The target is a response regulatory domain-containing protein from Bacteroidota.

Target sequence: METGTAQQRITLAFINDNSPILDLNCDNLVASGLEVLFRSENIEDGLSQLSALKELPKVCIIDLDFYNKNVLVQLQKLRTQYPTIKLIAHSDIDTEKTVKSLLEIGFAGYLLIGSDADDFRKAIEVATK

Starting antibody Fv, heavy chain (HC) and light chain (LC): VH: QVQLVQSGAEVKKPGSSVKVSCKASGYTFSLYNISWVRQAPGQGLEYLGIIILILDKTNYNEKFKGRVTITADKSTSTAYMELSSLRSEDTAVYYCARQRNPFLFPSNPDFVWGQGTMVTVSS VL: DVVMTQSPLSLPVTLGQPASISCRSSQSLLYGGYSIYLYWFQQRPGQSPRRLIYEGSKRFSGVPDRFSGSGSGTDFTLKISRVEAEDVGVYYCMQSLELPYTFGQGTKLEIK

The predicted pose of the binder on its target:
């Protein structure tokens, strides 16, 4: 009985995905058995694609460019509209203020640029337990 | 390059206090944890406590019964460990060590040691 | 506190021969079905400790491949496949699952 429940497939979305490095990580995650529902080029498009889905992803990995002045407002909107989705940040910006803001919004992880597929898998595992 | 540079050796009398500094460079100071560990001559490693800078929280080994205080100055990227009411058995090398926050670095934790600070407690 | 117990405490080894150091924790160091909160450190004479192994089995950058870690749960092993003169020192395991972090007693590796 319990062995059958261990086969749940983790579904992901990549949001604000403007980096070729994420292509490689996404391909590796798919090859390891995770399902990617969509990849969006910006957060607004990500919100639009989420609103069109019948089943939401379990995890959203969000590439954060804090040169966009409205990014924290958009993230709060995402958190508010989709409270069941686990949020993982992917970013080069690692200031204390930024990390604290993400924790307050309710992010479950923060992956630095240069993270590999194993880093992504561990963050996803921790976020979904 | 990540470096932790500690203050120099100190000779103290019993009953006094010592404050060891640990200056960090090469990374974003407030996103990592700083642990303090000591080693008495010929003995093993003993954990004193930790400062979790992103949360502004500390945790201390109960063995030291409130004699240890760990602080940090984010503007200078420096952590401090103060040990009060010194005894001869507090003679040891004191190390700081930088540790990854698992929220930020789930799969590749790092652990970087300072060079150590000898504290000698003698009359 | 999690108790970490190392054996042996003293380990004389002939140059070029293998060495094996055991570390046992009083509770499982496996978290989330995947993450293992166990480090190994090397301390050469007169030096500060140096990182060797994280997550029970993963080598830090710059650590020679003759060092390997294994184990899960409560029982862990550090192996050196062919001991070299530079390997002399004391080896410590440490758990980082819960505060306060705790160390094994250390294993002093010596060349016979």
């Amino acid at each position: 009985m319990e062995t059958g429940t261990a086969q749940q497939r983790i579904t992901l979305a990549f949001i604000n995905d403007n980096s070729p490095i994420l292509d490689l990580n996404c391909d590796n995650l798919v090859a390891s058995g995770l399902e990617v529902l969509f990849r969006s080029e910006n957060i607004e498009d990500g919100l639009s694609q989420l609103s069109a889905l019948k089943e939401l992803p379990k995890v959203c990995i969000i590439d954060l460019d804090f040169y966009n002045k409205n990014v924290l407002v958009q993230l709060q909107k995402l958190r508010t509209q989709y409270p069941t989705i686990k949020l993982i940040a992917h970013s080069d910006i690692d200031t204390e203020k930024t990390v604290k803001s993400l924790l307050e919004i309710g992010f479950a992880g923060y992956l630095l640029i240069g993270s590999d597929a194993d880093d992504f898998r561990k963050a996803i595992e921790v976020a979904t337990k | 390059q990540v470096q932790l540079v500690q203050s120099g050796a100190e000779v103290k009398k019993p009953g006094s206090s010592v404050k060891v500094s640990c200056k960090a460079s090469g990374y974003t100071f407030s996103l990592y944890n700083i642990s303090w560990v000591r080693q008495a001559p010929g003995q093993g490693l003993e954990y004193l406590g930790i400062i979790i800078l992103i949360l502004d929280k500390t945790n201390y080994n109960e063995k030291f019964k409130g004699r240890v205080t760990i602080t940090a100055d984010k503007s200078t990227s420096t952590a401090y460990m103060e040990l009060s009411s010194l005894r001869s058995e507090d003679t040891a090398v004191y190390y700081c060590a930088r540790q990854r926050n698992p929220f930020l670095f789930p799969s590749n934790p790092d652990f970087v040691w300072g060079q150590g600070t000898m504290v000698t407690v003698s009359s | 506190d999690v108790v970490m117990t190392q054996s042996p405490l003293s380990l004389p080894v002939t140059l070029g021969q293998p060495a094996s150091i055991s570390c046992r924790s009083s509770q499982s160091l496996l978290y989330g079905g995947y993450s293992i909160y166990l480090y190994w450190f090397q301390q050469r004479p007169g030096q500060s400790p140096r990182r060797l192994i994280y997550e029970g089995s993963k080598r830090f950058s710059g650590v020679p491949d003759r060092f390997s870690g294994s184990g899960s749960g409560t029982d862990f092993t550090l192996k050196i496949s062919r001991v070299e003169a530079e390997d002399v020192g004391v080896y410590y395991c440490m758990q980082s699952l819960e505060l306060p972090y705790t160390f094994g007693q250390g294993t002093k590796l010596e060349i016979k």

All structures and binding outcomes described here are computational predictions, and none has been measured.

The first variant introduces HC F103R + HC N108K + LC Y34K (numbered sequentially along each chain) into CDR-H3 and CDR-L1. The starting design, which serves as the initial working design, has no reliable pose from which to read contacts. These mutations are predicted to weaken binding. The variant cannot be placed reliably either, so contacts do not explain the loss.

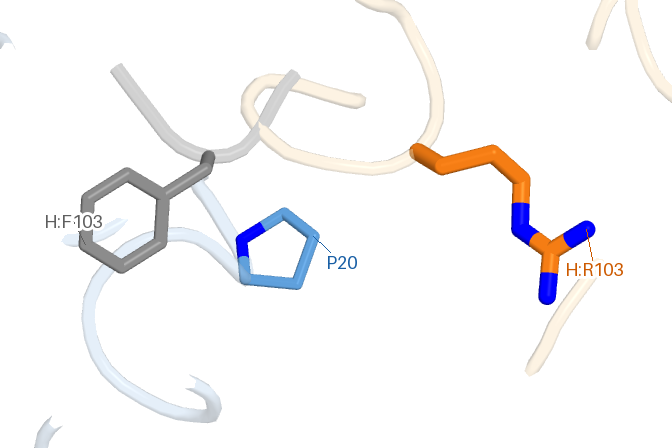
HC F103R with target Pro20, the old binder overlaid on the new pose; the old side chain is gray, the new one orange and the target blue. Here and below, any dashes link polar atoms that lie close in one sampled model; some don't hold up in repeat predictions, and the text doesn't count them.

LC Y34F removes the hydroxyl from a CDR-L1 tyrosine whose partners are likewise unknown. Compared with the working design, this variant shows a loss of predicted affinity. Its pose remains uncertain, and the tyrosine stays.

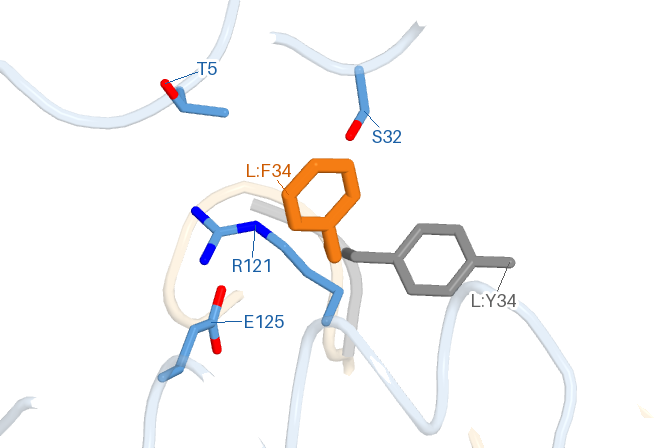
LC Y34F with target Arg121 and Glu125, the old binder overlaid on the new pose.

HC L31H + LC E55D makes a CDR-H1 residue more polar and shortens an acid in CDR-L2, neither with defined contacts. In silico, the pair should lower affinity. Again no dependable structure suggests why, and the starting design is retained.

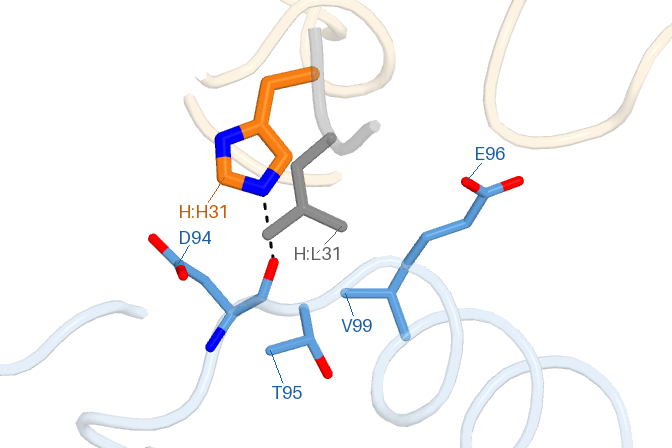
HC L31H with target Asp94, Thr95, Glu96 and Val99.

HC P106G replaces a CDR-H3 proline, also without assignable contacts, with glycine. The mutation is predicted to strengthen binding greatly and enters the working design. The complex now has a credible pose, in which HC Gly106 only grazes target Leu112, Ser115 and Asp119. The benefit therefore probably lies in the backbone: glycine permits conformations that proline forbids, which may let the neighbouring loop residues settle against the target.

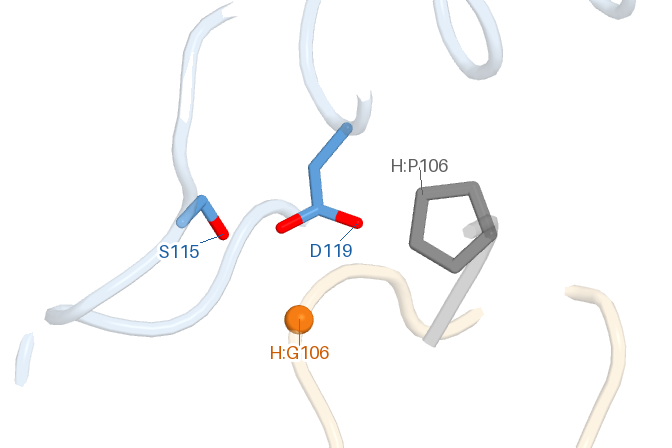
HC P106G with target Ser115 and Asp119, the old binder overlaid on the new pose.

HC I54V + HC F105L shrinks two hydrophobic side chains. HC Ile54, in CDR-H2, rests against target Glu96, Lys100 and Leu103. HC Phe105, in CDR-H3, lies among target Leu111, Lys122, Ala123 and Val126, while its backbone hydrogen-bonds to Tyr110, Leu112 and Ser115. Relative to the working design, the variant shows a large loss of computed affinity, and its pose becomes unreliable. Smaller side chains may fill these sites poorly, although the two effects cannot be separated.

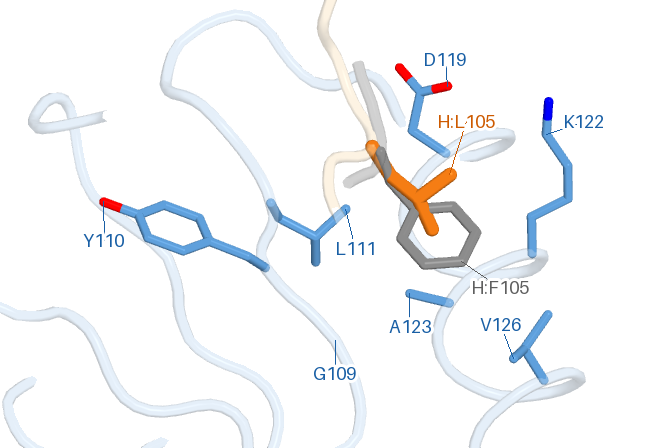
HC F105L with target Leu111, Lys122, Ala123 and Val126.

HC L104F enlarges a CDR-H3 residue that contacts target Val99 and Tyr110. In silico, it should raise affinity, and it is carried forward. The phenylalanine keeps both partners and reaches target Leu112. Its broader nonpolar surface apparently outweighs the loss of contact between HC Ile54 and target Glu96, and of a hydrogen bond from LC Tyr34 to target Asp118.

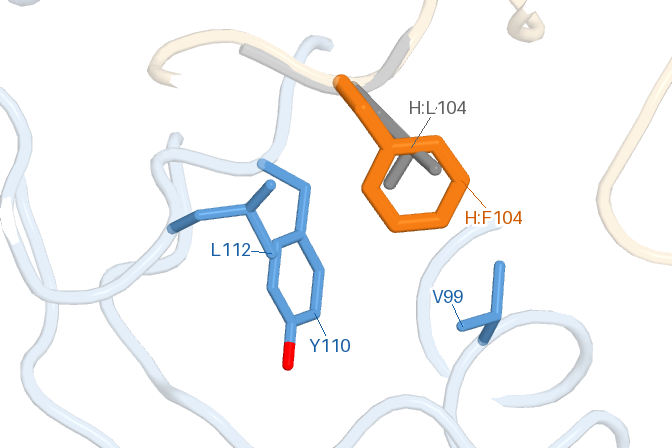
HC L104F with target Val99, Tyr110 and Leu112.

HC F103M alters the adjacent residue, which sits against target Val99, Leu103, Phe107, Ala108, Gly109 and Tyr110 and pairs with the backbone of Tyr110. The mutation is predicted to weaken binding sharply. Methionine preserves the backbone pairing but packs only against target Leu103, suggesting that a slender, flexible chain cannot cover this hydrophobic patch as a flat ring does.

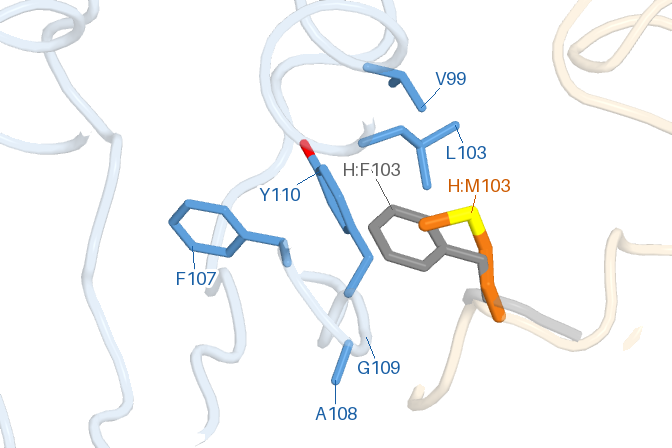
HC F103M with target Val99, Leu103, Phe107 and Tyr110.

HC G106R + LC Y37W adds bulk at two points of light contact: the glycine beside target Leu112, Ser115 and Asp119, and a CDR-L1 tyrosine brushing target Val126. Against the working design, this variant shows a large drop in predicted affinity. The arginine packs against target Leu112, while the tryptophan remains peripheral. HC Ser107 gains hydrogen bonds to target Asp119, and HC Ile54 trades target Lys100 for Glu96, but HC Phe105 loses its contact with target Leu111 and its backbone bond to Leu112. The arginine may displace the loop, though its effect is not isolated.

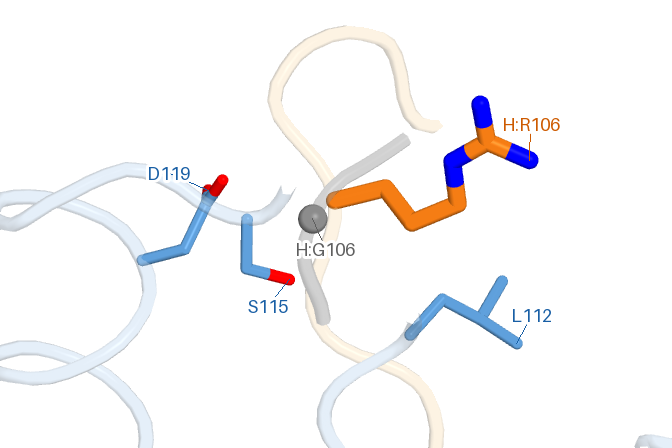
HC G106R with target Leu112, Ser115 and Asp119.

HC T58A + HC F105W + LC G33R spans three loops. HC Thr58, in CDR-H2, has no persistent contact; HC Phe105 occupies the site between target Leu111 and Val126; and LC Gly33, in CDR-L1, bonds through its backbone to target Glu125. In silico, the combination should raise affinity, and it becomes the working design. The tryptophan keeps the phenylalanine's contacts and adds a backbone bond to target Ser115, whereas the alanine and arginine add no contacts. In CDR-L2, LC Lys58 gains a salt bridge to target Asp118, although the like-charged LC Glu55 also approaches that acid. No single mutation can be credited.

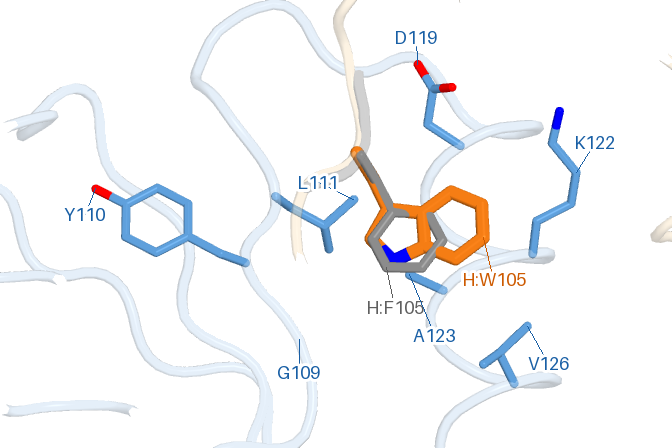
HC F105W with target Leu111, Lys122, Ala123 and Val126.

HC W105F reverts only the tryptophan, which lies against target Leu111, Lys122, Ala123 and Val126. The reversion is predicted to leave binding about as it is, so the working design keeps tryptophan. Phenylalanine has the same packing partners but lacks the bond to target Ser115, while HC Phe104 regains a contact with target Leu112 that had lapsed. Either ring seems adequate, so tryptophan alone is unlikely to explain the preceding gain.

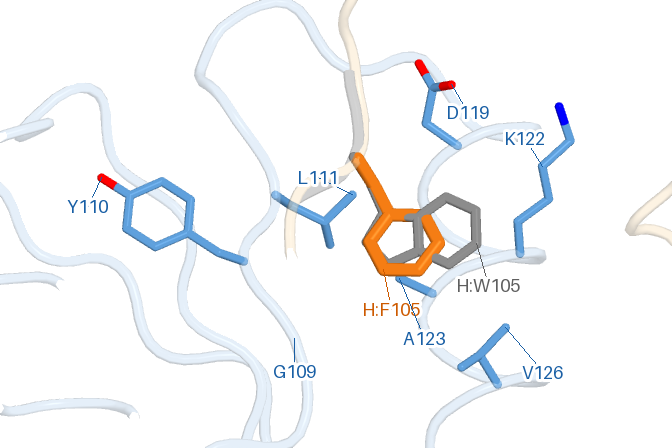
HC W105F with target Leu111, Lys122, Ala123 and Val126.

HC G106S places a small side chain where glycine skims target Leu112, Ser115 and Asp119. Compared with the working design, the variant shows a loss of modelled affinity. Serine lightly touches only Leu112 and Ser115, and HC Phe104 again reaches target Leu112. These minor shifts explain little; a preference for glycine's backbone freedom or small size is plausible.

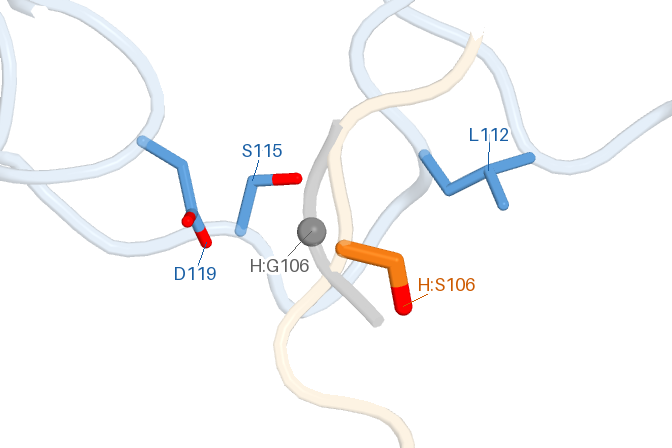
HC G106S with target Leu112, Ser115 and Asp119.

HC F103R + LC Y34A + LC Y37F changes three aromatic residues. HC Phe103 covers the patch around target Leu103 and Phe107, LC Tyr34 lies along target Arg121, Lys122 and Glu125, and LC Tyr37 just reaches target Val126. In silico, the set should lower affinity substantially. No trustworthy pose remains. Placing a charge on a hydrophobic patch is a likely cause, but the LC mutations may contribute.

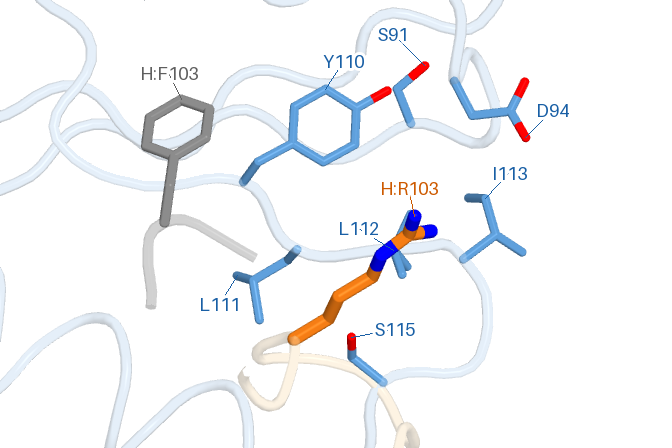
HC F103R with target Asp94, Tyr110 and Leu112, the variant overlaid on the earlier pose.

HC G106P + LC R33G restores two starting residues, replacing the glycine near target Ser115 and the arginine whose backbone bonds to target Glu125. The pair is predicted to weaken binding severely, and the binder can no longer be placed with confidence. This agrees with the earlier inference that proline constrains CDR-H3 unfavourably, without excluding a role for LC position 33.

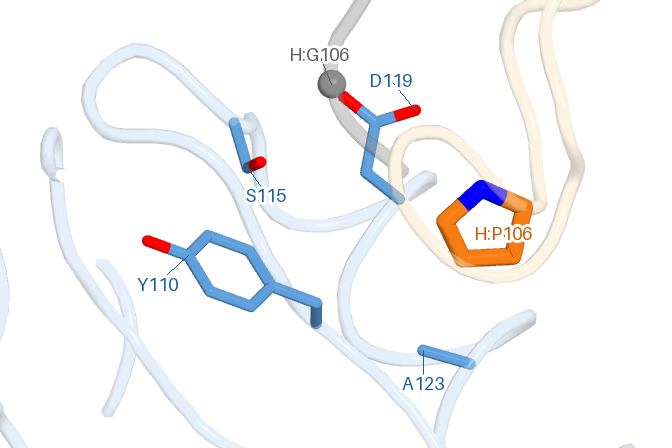
HC G106P with target Tyr110, Ser115 and Asp119, the variant overlaid on the earlier pose.

HC F103T substitutes a short, polar side chain for the ring contacting target Val99, Leu103 and Phe107 through Tyr110. Relative to the working design, the variant shows a large loss of predicted affinity. Its pose is uncertain, but the result, like that for methionine, suggests that this patch needs a broad nonpolar surface.

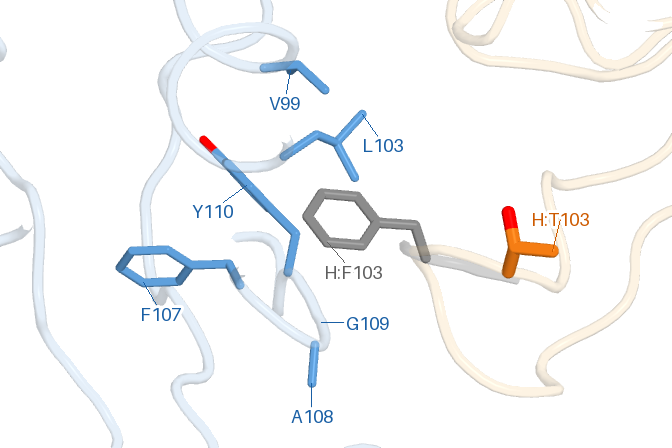
HC F103T with target Val99, Leu103 and Phe107, the variant overlaid on the earlier pose.

LC R33E + LC S35N modifies CDR-L1, where the arginine's backbone bonds to target Glu125 and the serine makes only glancing contact with target Lys122, Glu125 and Val126. In silico, the pair should raise affinity, and both mutations are kept. The glutamate preserves the backbone bond despite the reversed charge. The asparagine packs against target Lys122 and hydrogen-bonds to its backbone, and engages target Glu125 through both side chain and main chain. Its longer reach and amide group offer a likely explanation, although neither mutation is tested alone.

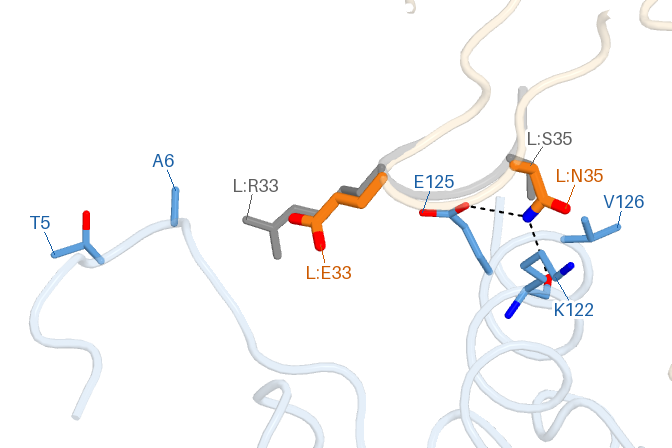
LC R33E + LC S35N with target Lys122, Glu125 and Val126.

The best design overall carries HC T58A + L104F + F105W + P106G and LC G33E + S35N. It has a confidently modelled interface and is predicted to bind far better than the start.

Final sequence: VH: QVQLVQSGAEVKKPGSSVKVSCKASGYTFSLYNISWVRQAPGQGLEYLGIIILILDKANYNEKFKGRVTITADKSTSTAYMELSSLRSEDTAVYYCARQRNPFFWGSNPDFVWGQGTMVTVSS VL: DVVMTQSPLSLPVTLGQPASISCRSSQSLLYGEYNIYLYWFQQRPGQSPRRLIYEGSKRFSGVPDRFSGSGSGTDFTLKISRVEAEDVGVYYCMQSLELPYTFGQGTKLEIK

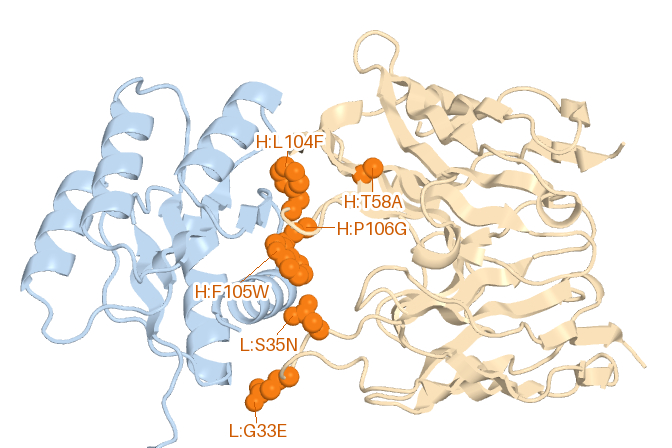
The final complex, with the target pale blue, the binder pale orange and side chains differing from the start as orange spheres.

The predictions favour a binder whose CDR-H3 pairs with the backbone of target Tyr110 and Leu112 while presenting aromatic rings to the surrounding nonpolar surface. Phenylalanine is preferred at HC 103, over the patch around target Leu103 and Phe107, and at HC 104, against target Val99 and Tyr110. Phenylalanine or tryptophan suits HC 105, among target Leu111, Lys122, Ala123 and Val126. Glycine is the best residue tried at HC 106, probably because it lets this segment seat properly.

Around this core, the favoured design places HC Ile54 against the target helix from Glu96 to Leu103, and LC Tyr34 and Asn35 against the helix bearing Lys122 and Glu125, where a hydrogen-bonding amide appears useful. LC 33 binds through its backbone and accommodates either charge. HC Lys74 and LC Lys58 form salt bridges with target Glu96 and Asp118, respectively, though neither is tested by mutation. The predictions most clearly disfavour giving up the ring at HC 103 or the glycine at HC 106, and they also argue against shrinking HC 54 and HC 105 together or removing the hydroxyl of LC Tyr34.